Shaping a nanobody against a bacterial ABM domain

Our target is a bacterial protein containing an ABM domain.

Its sequence is: MAVFAVFTGKGFTKQMYEALRVEVKWETRLAPGGLFHVCGFDAAGDLHVADVWESEEQMNAFVGTRLVPAFQKLGIPMPEVSVFPAHNVNVYPGASRFALK

The binder is a nanobody, which starts out as: QVQLQESGGGLVQAGGSLRLSCAASGRTSRSRPMGWFRQAPGKEREFVATIKGLKGTTYYTDSVKGRFTISRDNAKNTVYLQMNSLKPDDTAVYYCAAMQPWYEDIEDPELYEYWGQGTQVTVSS

Folding the sequences together gives this model.
Amino acid sequence: MAVFAVFTGKGFTKQMYEALRVEVKWETRLAPGGLFHVCGFDAAGDLHVADVWESEEQMNAFVGTRLVPAFQKLGIPMPEVSVFPAHNVNVYPGASRFALK
Amino acid sequence: QVQLQESGGGLVQAGGSLRLSCAASGRTSRSRPMGWFRQAPGKEREFVATIKGLKGTTYYTDSVKGRFTISRDNAKNTVYLQMNSLKPDDTAVYYCAAMQPWYEDIEDPELYEYWGQGTQVTVSS
């Protein structure tokens, strides 16, 4: 069952996100089961991520084995996560420009 | 932040039943593992039961299997421990706890980052 996950990170800055992106390299070493990822920052500069995964198990495996060690190494605070069943998922044709190799 | 509040403890005779409740508030998710540990005087805190994931997979320590049932009510953000066929050895302070969903070792108390204050369960012979 596909899942929709929301991460919110108070005090989780753009600079912290970029440090994680460089450390974890999830855009070149693709996470099994990853379907969609978008990251933004609100007016206070706090992180918001929306993810879609093939399964909760695959998301937890990526977070637990690749993200958590990177958070610890870099001293970056853990974001809060909320996970939901993906009731409906649509991909519009224009999204193909964001596809990873 | 997650805050946990236990209730339902008390004194019960051996063979009796008791239901513990743990109400969660703050940023909660039904996929977050939530469960129960217990600590008898002079002993280390031990794992009792946890419910985890969107599917609600349950885990129990061997000594309570068949007697205790963990369940949850997602609408109320509440986890329950139904304790049947209670024995004097079940006497302990019972703690509700929650961990991040990506940890696999659900029996390790060090991986649980949120804890309630505990509720006393006393089983008389």

Both chains are numbered sequentially, with no antibody numbering scheme. The site on the target combines a helical stretch from Glu56 to Val68, a loop carrying Met78, and a strand from Glu80 to Pro85, with Met1, Val3 and Phe7 nearby. The nanobody's CDR1 lies along the strand, CDR2 sits near Glu56, and CDR3 reaches the helical side. Every structure and every verdict on binding here comes from prediction, and none from experiment. Each variant is compared with the parent, meaning the best design so far.

We begin in CDR3 with P101R. The binder's Pro101 rests against the target's Val81, and its backbone hydrogen-bonds to Asn60. The variant ranks far worse, with no reliable placement on the target. A long, charged arginine probably fits poorly where a compact ring lay, and the loop loses proline's stiffness.

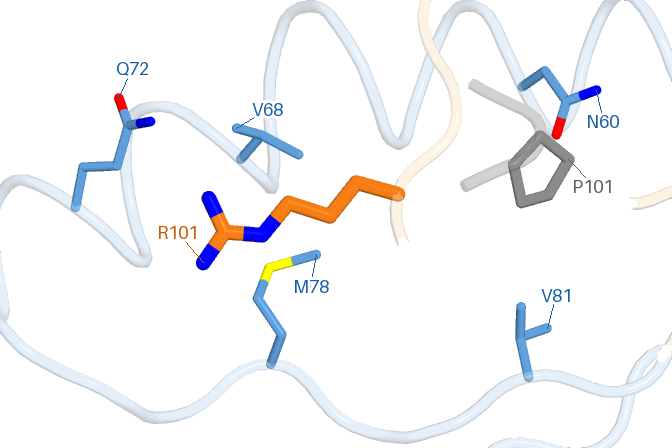
P101R is overlaid on the parent's pose near target Asn60, Met78 and Val81, with the old side chain gray, the new one orange and target residues blue. Only one of the repeated predictions is pictured each time, with dashes for its possible hydrogen bonds; the description keeps to bonds found in a majority of the models.

Next come R27H, M34I and Q100Y together. In CDR1, Arg27 hydrogen-bonds to the target's Thr8 and leans on Glu80, while Met34 has no steady contact. Gln100 in CDR3 only grazes Val81. This variant ranks far better, and all three substitutions pass into the new parent. His27 keeps the contact with Glu80, Ile34 stays off the target, and Tyr100 settles against Met78. The binder's Trp102 also gains Phe7, and its Ser29 gains Ser82. An aromatic ring suits methionine's greasy side chain, but we cannot divide the credit.

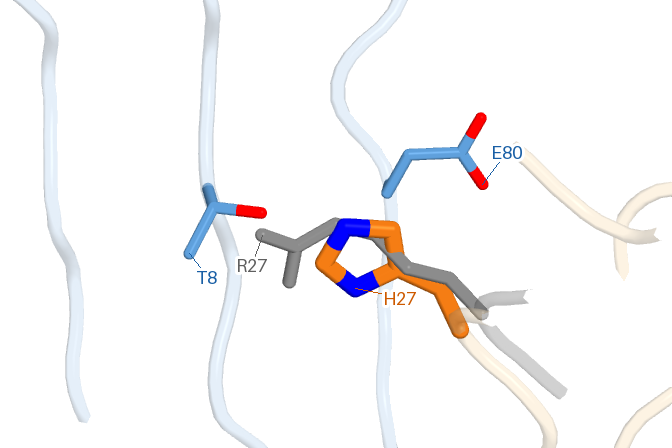
R27H is shown with target Thr8 and Glu80.

Now take H27N with G53K. His27 lies against the target's Glu80, and Gly53 in CDR2 brushes Glu56. The pair ranks far worse, and the binding pose becomes uncertain. Lysine might seem a match for glutamate, but there may be no room for it, or the lost histidine ring may matter.

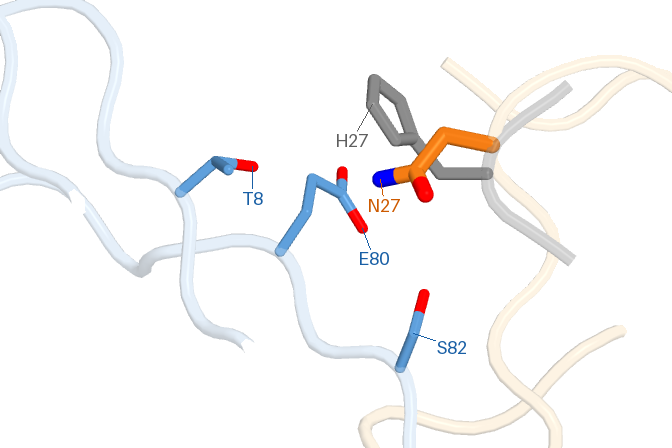
H27N is overlaid on the parent's pose beside target Thr8, Glu80 and Ser82.

L54T and P101D alter two loops at once. Leu54 nestles among the target's Met1, Glu56, Val83 and Pro85, with a backbone hydrogen bond to Glu56, and Pro101 sits on Val81. The result ranks far worse and yields no dependable complex. Both substitutions put polar groups against largely nonpolar surface, a likely cost in either place.

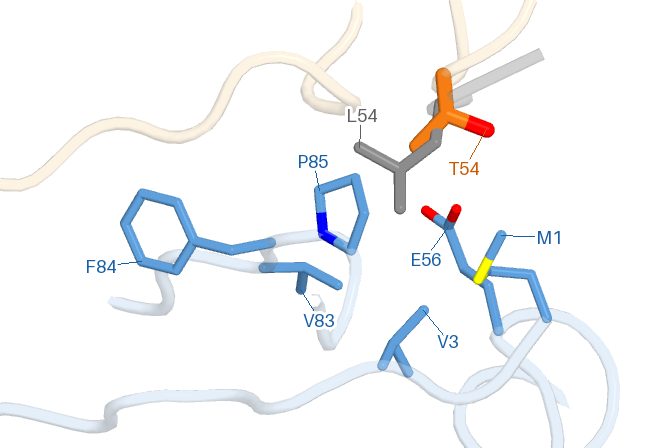
L54T is shown with target Met1, Val3, Glu56, Val83, Phe84 and Pro85.

The following variant carries H27Y, S31M and G53Q. His27 meets the target's Glu80, Ser31 meets Val83, and Gly53 just reaches Glu56. It ranks far worse, without a convincing pose. Every one of these side chains grows, so crowding is plausible, though we cannot say where.

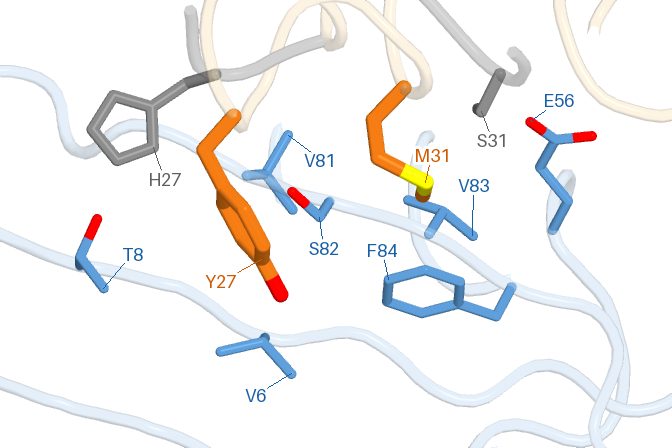
S31M and H27Y are overlaid on the parent's pose near target Thr8, Ser82, Val83 and Phe84.

Staying in CDR1, we have S29N and S31E. Ser29 touches the target's Ser82 and hydrogen-bonds to the Val83 backbone, while Ser31 lies against Val83. Together they rank far worse, and the prediction cannot place the binder reliably. Small residues may let this loop hug the strand, and a glutamate could also be repelled by the target's Glu56.

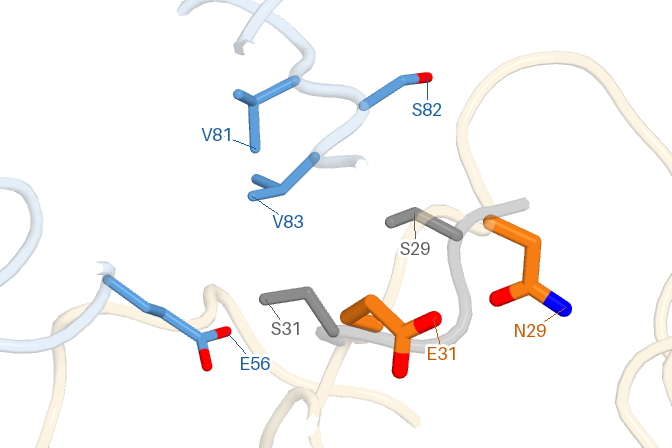
S29N and S31E are overlaid on the parent's pose beside target Glu56, Val81, Ser82 and Val83.

R32Y replaces a CDR1 arginine that forms a salt bridge with the target's Glu80. The variant ranks better and becomes the parent. Tyr32 hydrogen-bonds to Glu80 and to the Val81 backbone, and lies against Val81 as well. Tyr100 gains a hydrogen bond to Glu80, while Ser29 lets go of the strand. An exposed salt bridge is often worth little in water, and tyrosine's mix of packing and hydrogen bonding seems to serve better.

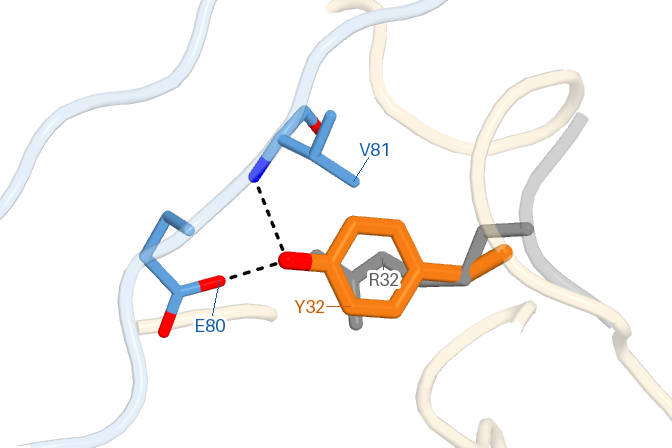
R32Y is shown with target Glu80 and Val81.

Consider S31F with K55Y. Ser31 now fits against the target's Ser82 and Val83 and hydrogen-bonds to the Val83 backbone, while Lys55 in CDR2 skims Glu57. This pair ranks far worse, leaving no trustworthy pose. Phenylalanine is probably too bulky for the serine's place, although losing a positive charge near Glu57 could contribute.

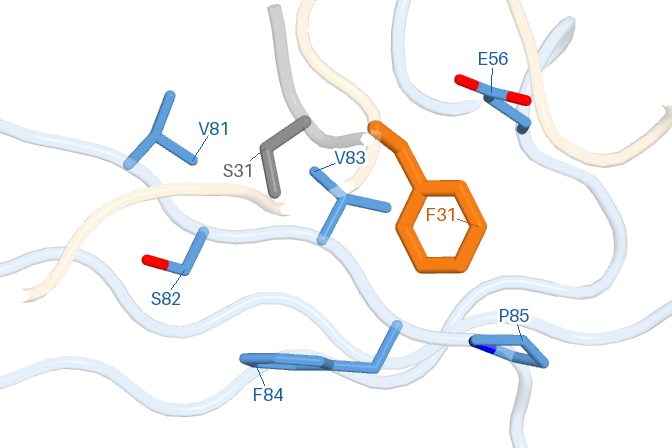
S31F is shown with target Glu56 and the strand from Val81 to Pro85.

R30G and P33A both fall in CDR1. Arg30 lightly touches the target's Phe84 and Pro85, and Pro33 has no regular partner. The variant ranks worse. Neither new residue holds the target, and Tyr32 and Tyr100 lose their hydrogen bonds to Glu80, though the binder's Gln1 gains one through its backbone. Removing the proline may loosen the loop beside Tyr32, but the two substitutions are not separated here.

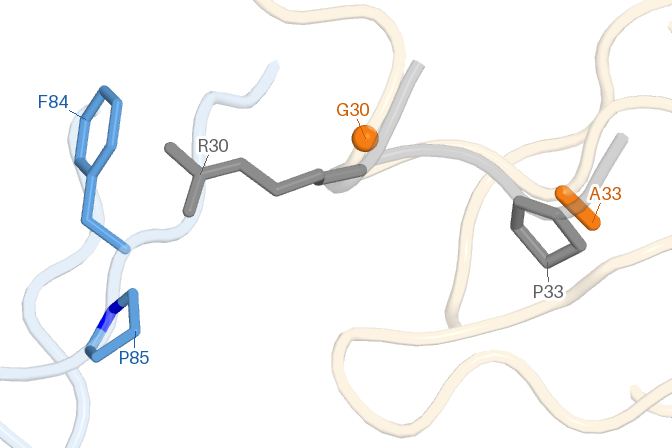
R30G and P33A are shown with target Phe84 and Pro85.

L54I swaps a leucine for its isomer. In this parent, Leu54 contacts the target's Met1, Glu56 and Pro85 and keeps its backbone bond to Glu56. The ranking is about the same, so leucine stays. Ile54 preserves those contacts and adds Val3, Val83 and Phe84. Either shape seems to fill this patch, and touching more residues need not improve predicted binding.

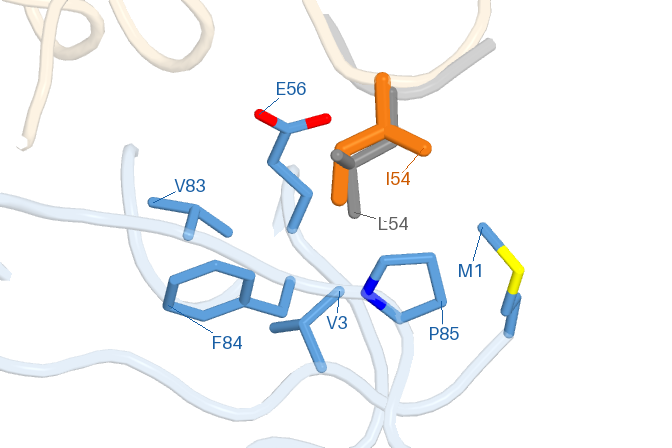
L54I is shown with target Met1, Val3, Glu56, Val83, Phe84 and Pro85.

I106V and E110S change CDR3 residues that have no lasting contact with the target. The variant ranks level with the parent and is not carried forward. The new residues also stay clear of the interface, which probably explains the indifference.

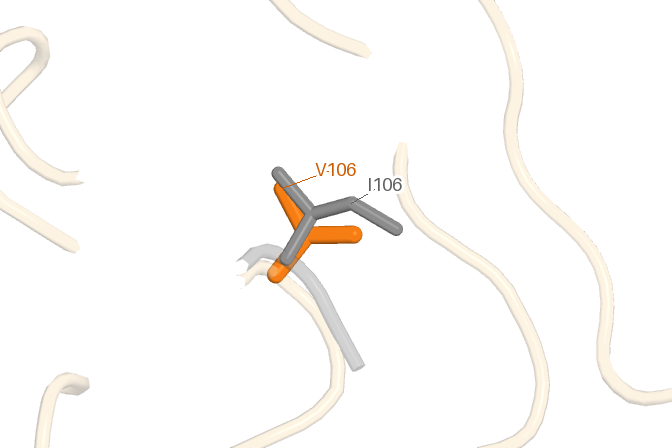
I106V is shown, with no target residue close enough to draw.

With P101T we return to the proline on the target's Val81. Threonine ranks far worse, with no well-defined docking. It is close to proline in size, so bulk alone is an unlikely explanation. Along with the arginine and aspartate variants, it suggests that the rigid, nonpolar ring matters, perhaps by positioning neighbouring Trp102.

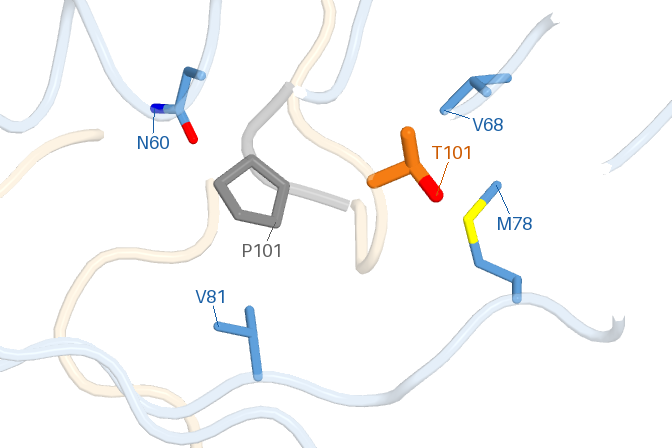
P101T is overlaid on the parent's pose near target Asn60, Val68, Met78 and Val81.

W102Y changes that neighbour. Trp102 sits in a pocket formed by the target's Phe7, Asn60, Val63, Gly64, Val68, Met78 and Val81. The variant ranks far worse. Tyr102 still reaches Asn60, Val63, Val68 and Met78, but misses Phe7, Gly64 and Val81. Tyr32 loses its bond to the Val81 backbone and Tyr100 its bond to Glu80, while Gln1 and Thr28 pick up strand contacts. The smaller, more polar ring apparently underfills the pocket.

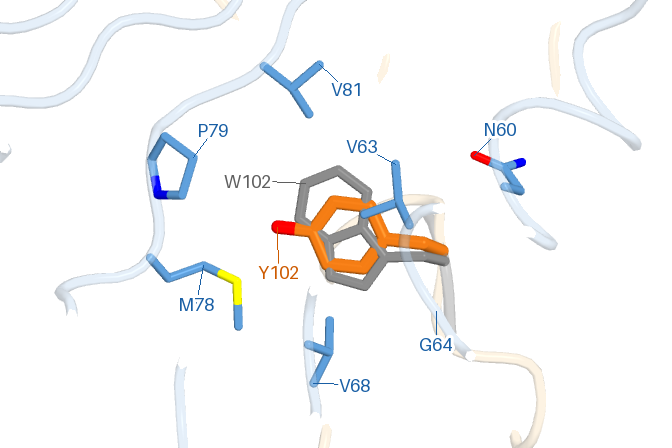
W102Y is shown with target Asn60, Val63, Gly64, Val68, Met78 and Val81.

Now combine S29A, R30G and E107D. Ser29 and Glu107 have no steady target contact, and Arg30 grazes Phe84 and Pro85. The ranking hardly moves, and the parent stands. None of the new residues engages the target, though the binder's Thr28 comes to rest on Val81. Since R30G is tolerated here, P33A becomes the likelier cause of the earlier drop.

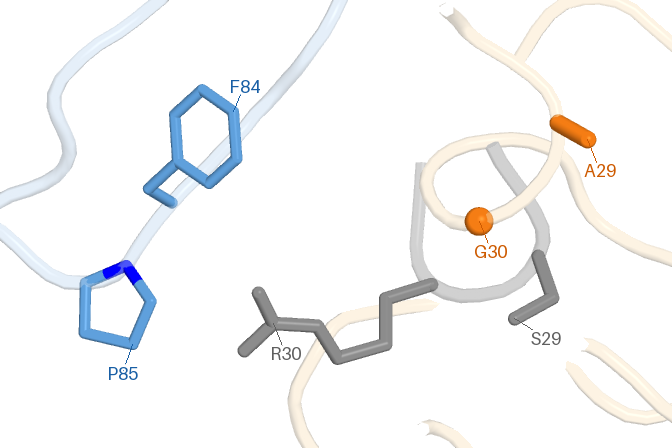
R30G and S29A are shown with target Phe84 and Pro85.

R30G appears again, paired with W102V. Arg30 lies at the edge of the target's Phe84 and Pro85, and Trp102 fills the pocket between helix and strand. This combination ranks far worse and has no credible pose. Valine is the natural suspect, because it is hydrophobic but much too small to replace an indole ring.

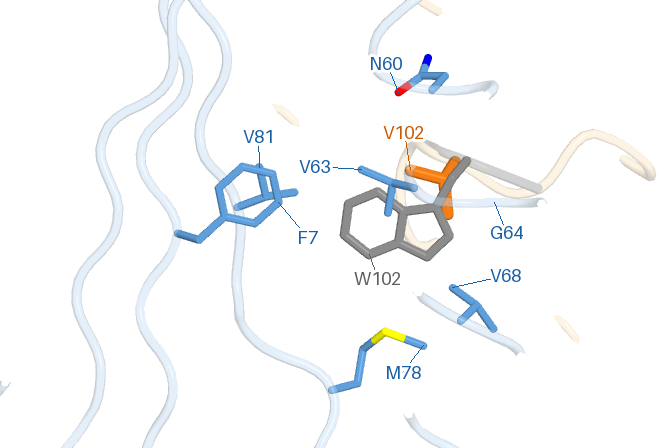
W102V is shown with target Phe7, Asn60, Val63, Gly64, Val68, Met78 and Val81.

Y32F and L54V each trim a side chain. Tyr32 lies on the target's Val81 and hydrogen-bonds to its backbone and to Glu80, while Leu54 touches Met1, Glu56 and Pro85. The variant ranks far worse. Phe32 keeps the packing but loses the hydrogen bonds. Val54 holds Glu56 and Pro85 and meets Val83 and Phe84, but no longer reaches Met1. In CDR3, Tyr100 loses Glu80, Pro101 loses Val81 and Trp102 loses Phe7. The missing hydroxyl, the shorter side chain or both may unseat the binder.

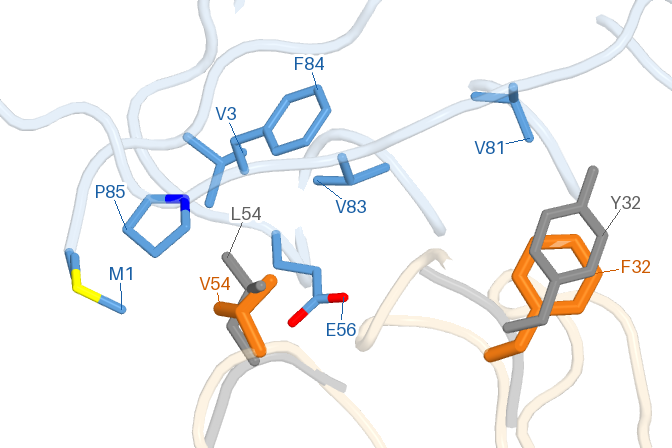
L54V and Y32F are shown with target Met1, Glu56, Val81, Val83, Phe84 and Pro85.

L54A, on its own, cuts back the leucine that contacts the target's Met1, Glu56 and Pro85. It ranks far worse. Ala54 has no steady hold, and the pose shifts. His27 meets Phe84, and Ser29 and Ser31 bond to Glu56, but Tyr32 leaves Glu80 and Val81, and Tyr100 leaves Met78. A large aliphatic side chain here appears to anchor the binder's orientation.

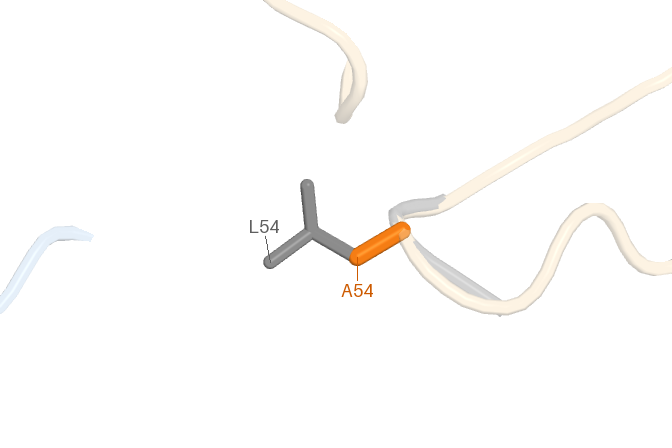
L54A is shown with the parent laid onto the variant's pose and no target residue close enough to draw.

S31N, G53S and Y100M touch all three loops. Ser31 lies on the target's Ser82 and Val83 and bonds to the Val83 backbone, Gly53 skims Glu56, and Tyr100 contacts Met78 and bonds to Glu80. The trio ranks far worse, with the binder's position unresolved. Even modest growth at 31 or 53 may crowd the interface, and methionine lacks the tyrosine's ring and hydroxyl, so no single cause stands out.

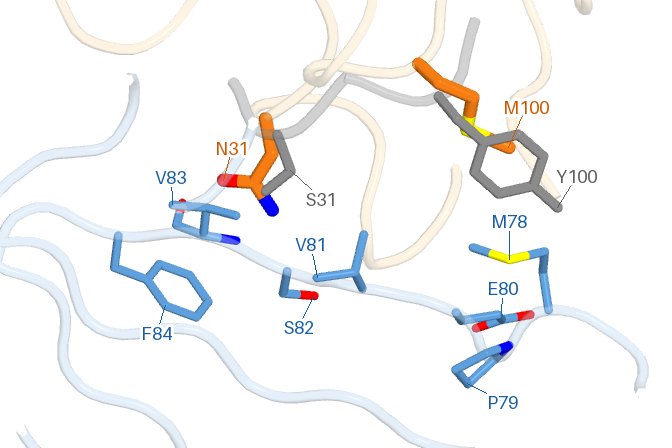
S31N and Y100M are shown with the target stretch from Met78 to Phe84.

G26V in CDR1 and I106V in CDR3 replace residues with no steady target contact. The variant ranks better, and both substitutions are kept. Neither valine engages the target, but His27 and Arg30 now lie against Phe84, while Tyr32, Tyr100 and Tyr114 lose their hydrogen bonds to Glu80. I106V made little difference alongside E110S, so Val26 may be reshaping CDR1, though it is never tried alone and the contacts do not settle the matter.

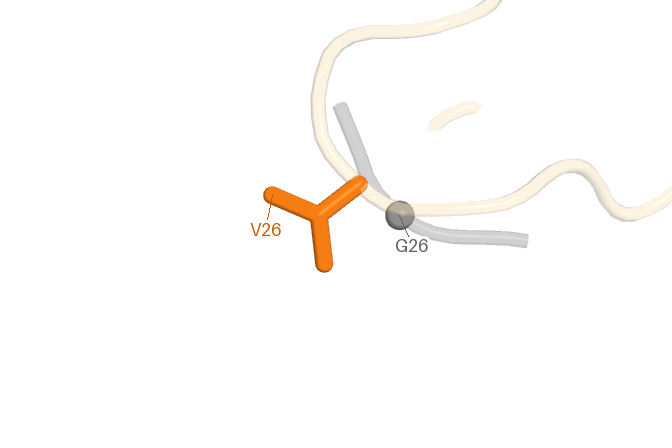
G26V is shown, with no target residue close enough to draw.

That variant is the best overall. It carries G26V, R27H, R32Y, M34I, Q100Y and I106V, ranks far better than the start, and has a confidently predicted interface.

Its sequence is: QVQLQESGGGLVQAGGSLRLSCAASVHTSRSYPIGWFRQAPGKEREFVATIKGLKGTTYYTDSVKGRFTISRDNAKNTVYLQMNSLKPDDTAVYYCAAMYPWYEDVEDPELYEYWGQGTQVTVSS

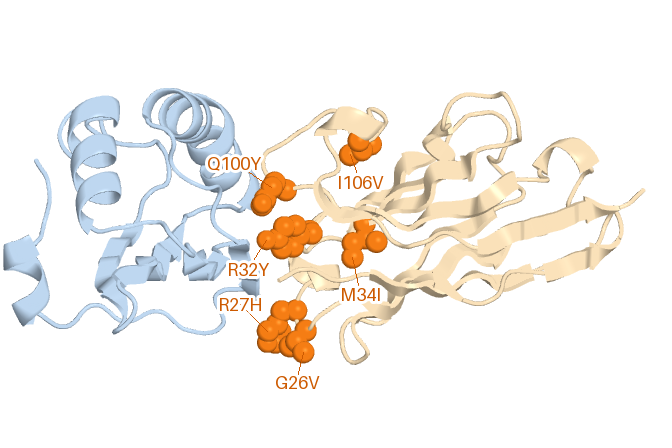
The final complex is shown with the target pale blue, the binder pale orange and the side chains that differ from the start as orange spheres.

So what does this target want from a binder? The predictions favor tryptophan at 102, filling the pocket around the target's Phe7, Val63, Met78 and Val81, with proline beside it at 101. They favor leucine or isoleucine at 54, against Met1, Val83 and Pro85. They also favor tyrosine at 32, lying on Val81 and bonding to its backbone. Tyr100 on Met78 and His27 on Phe84 belong to the best design, though their individual worth is untested. Side-chain bonds to Glu80 appear negotiable.

The predictions argue against shrinking the side chains at 54 and 102 or replacing Pro101. They also suggest keeping Ser31 and Gly53 small and Pro33 in place, with less certainty, since those change only in combination. What they favor overall is well-fitted hydrophobic anchors on either side, with CDR1 lying close along the target's strand and hydrogen-bonding to its backbone.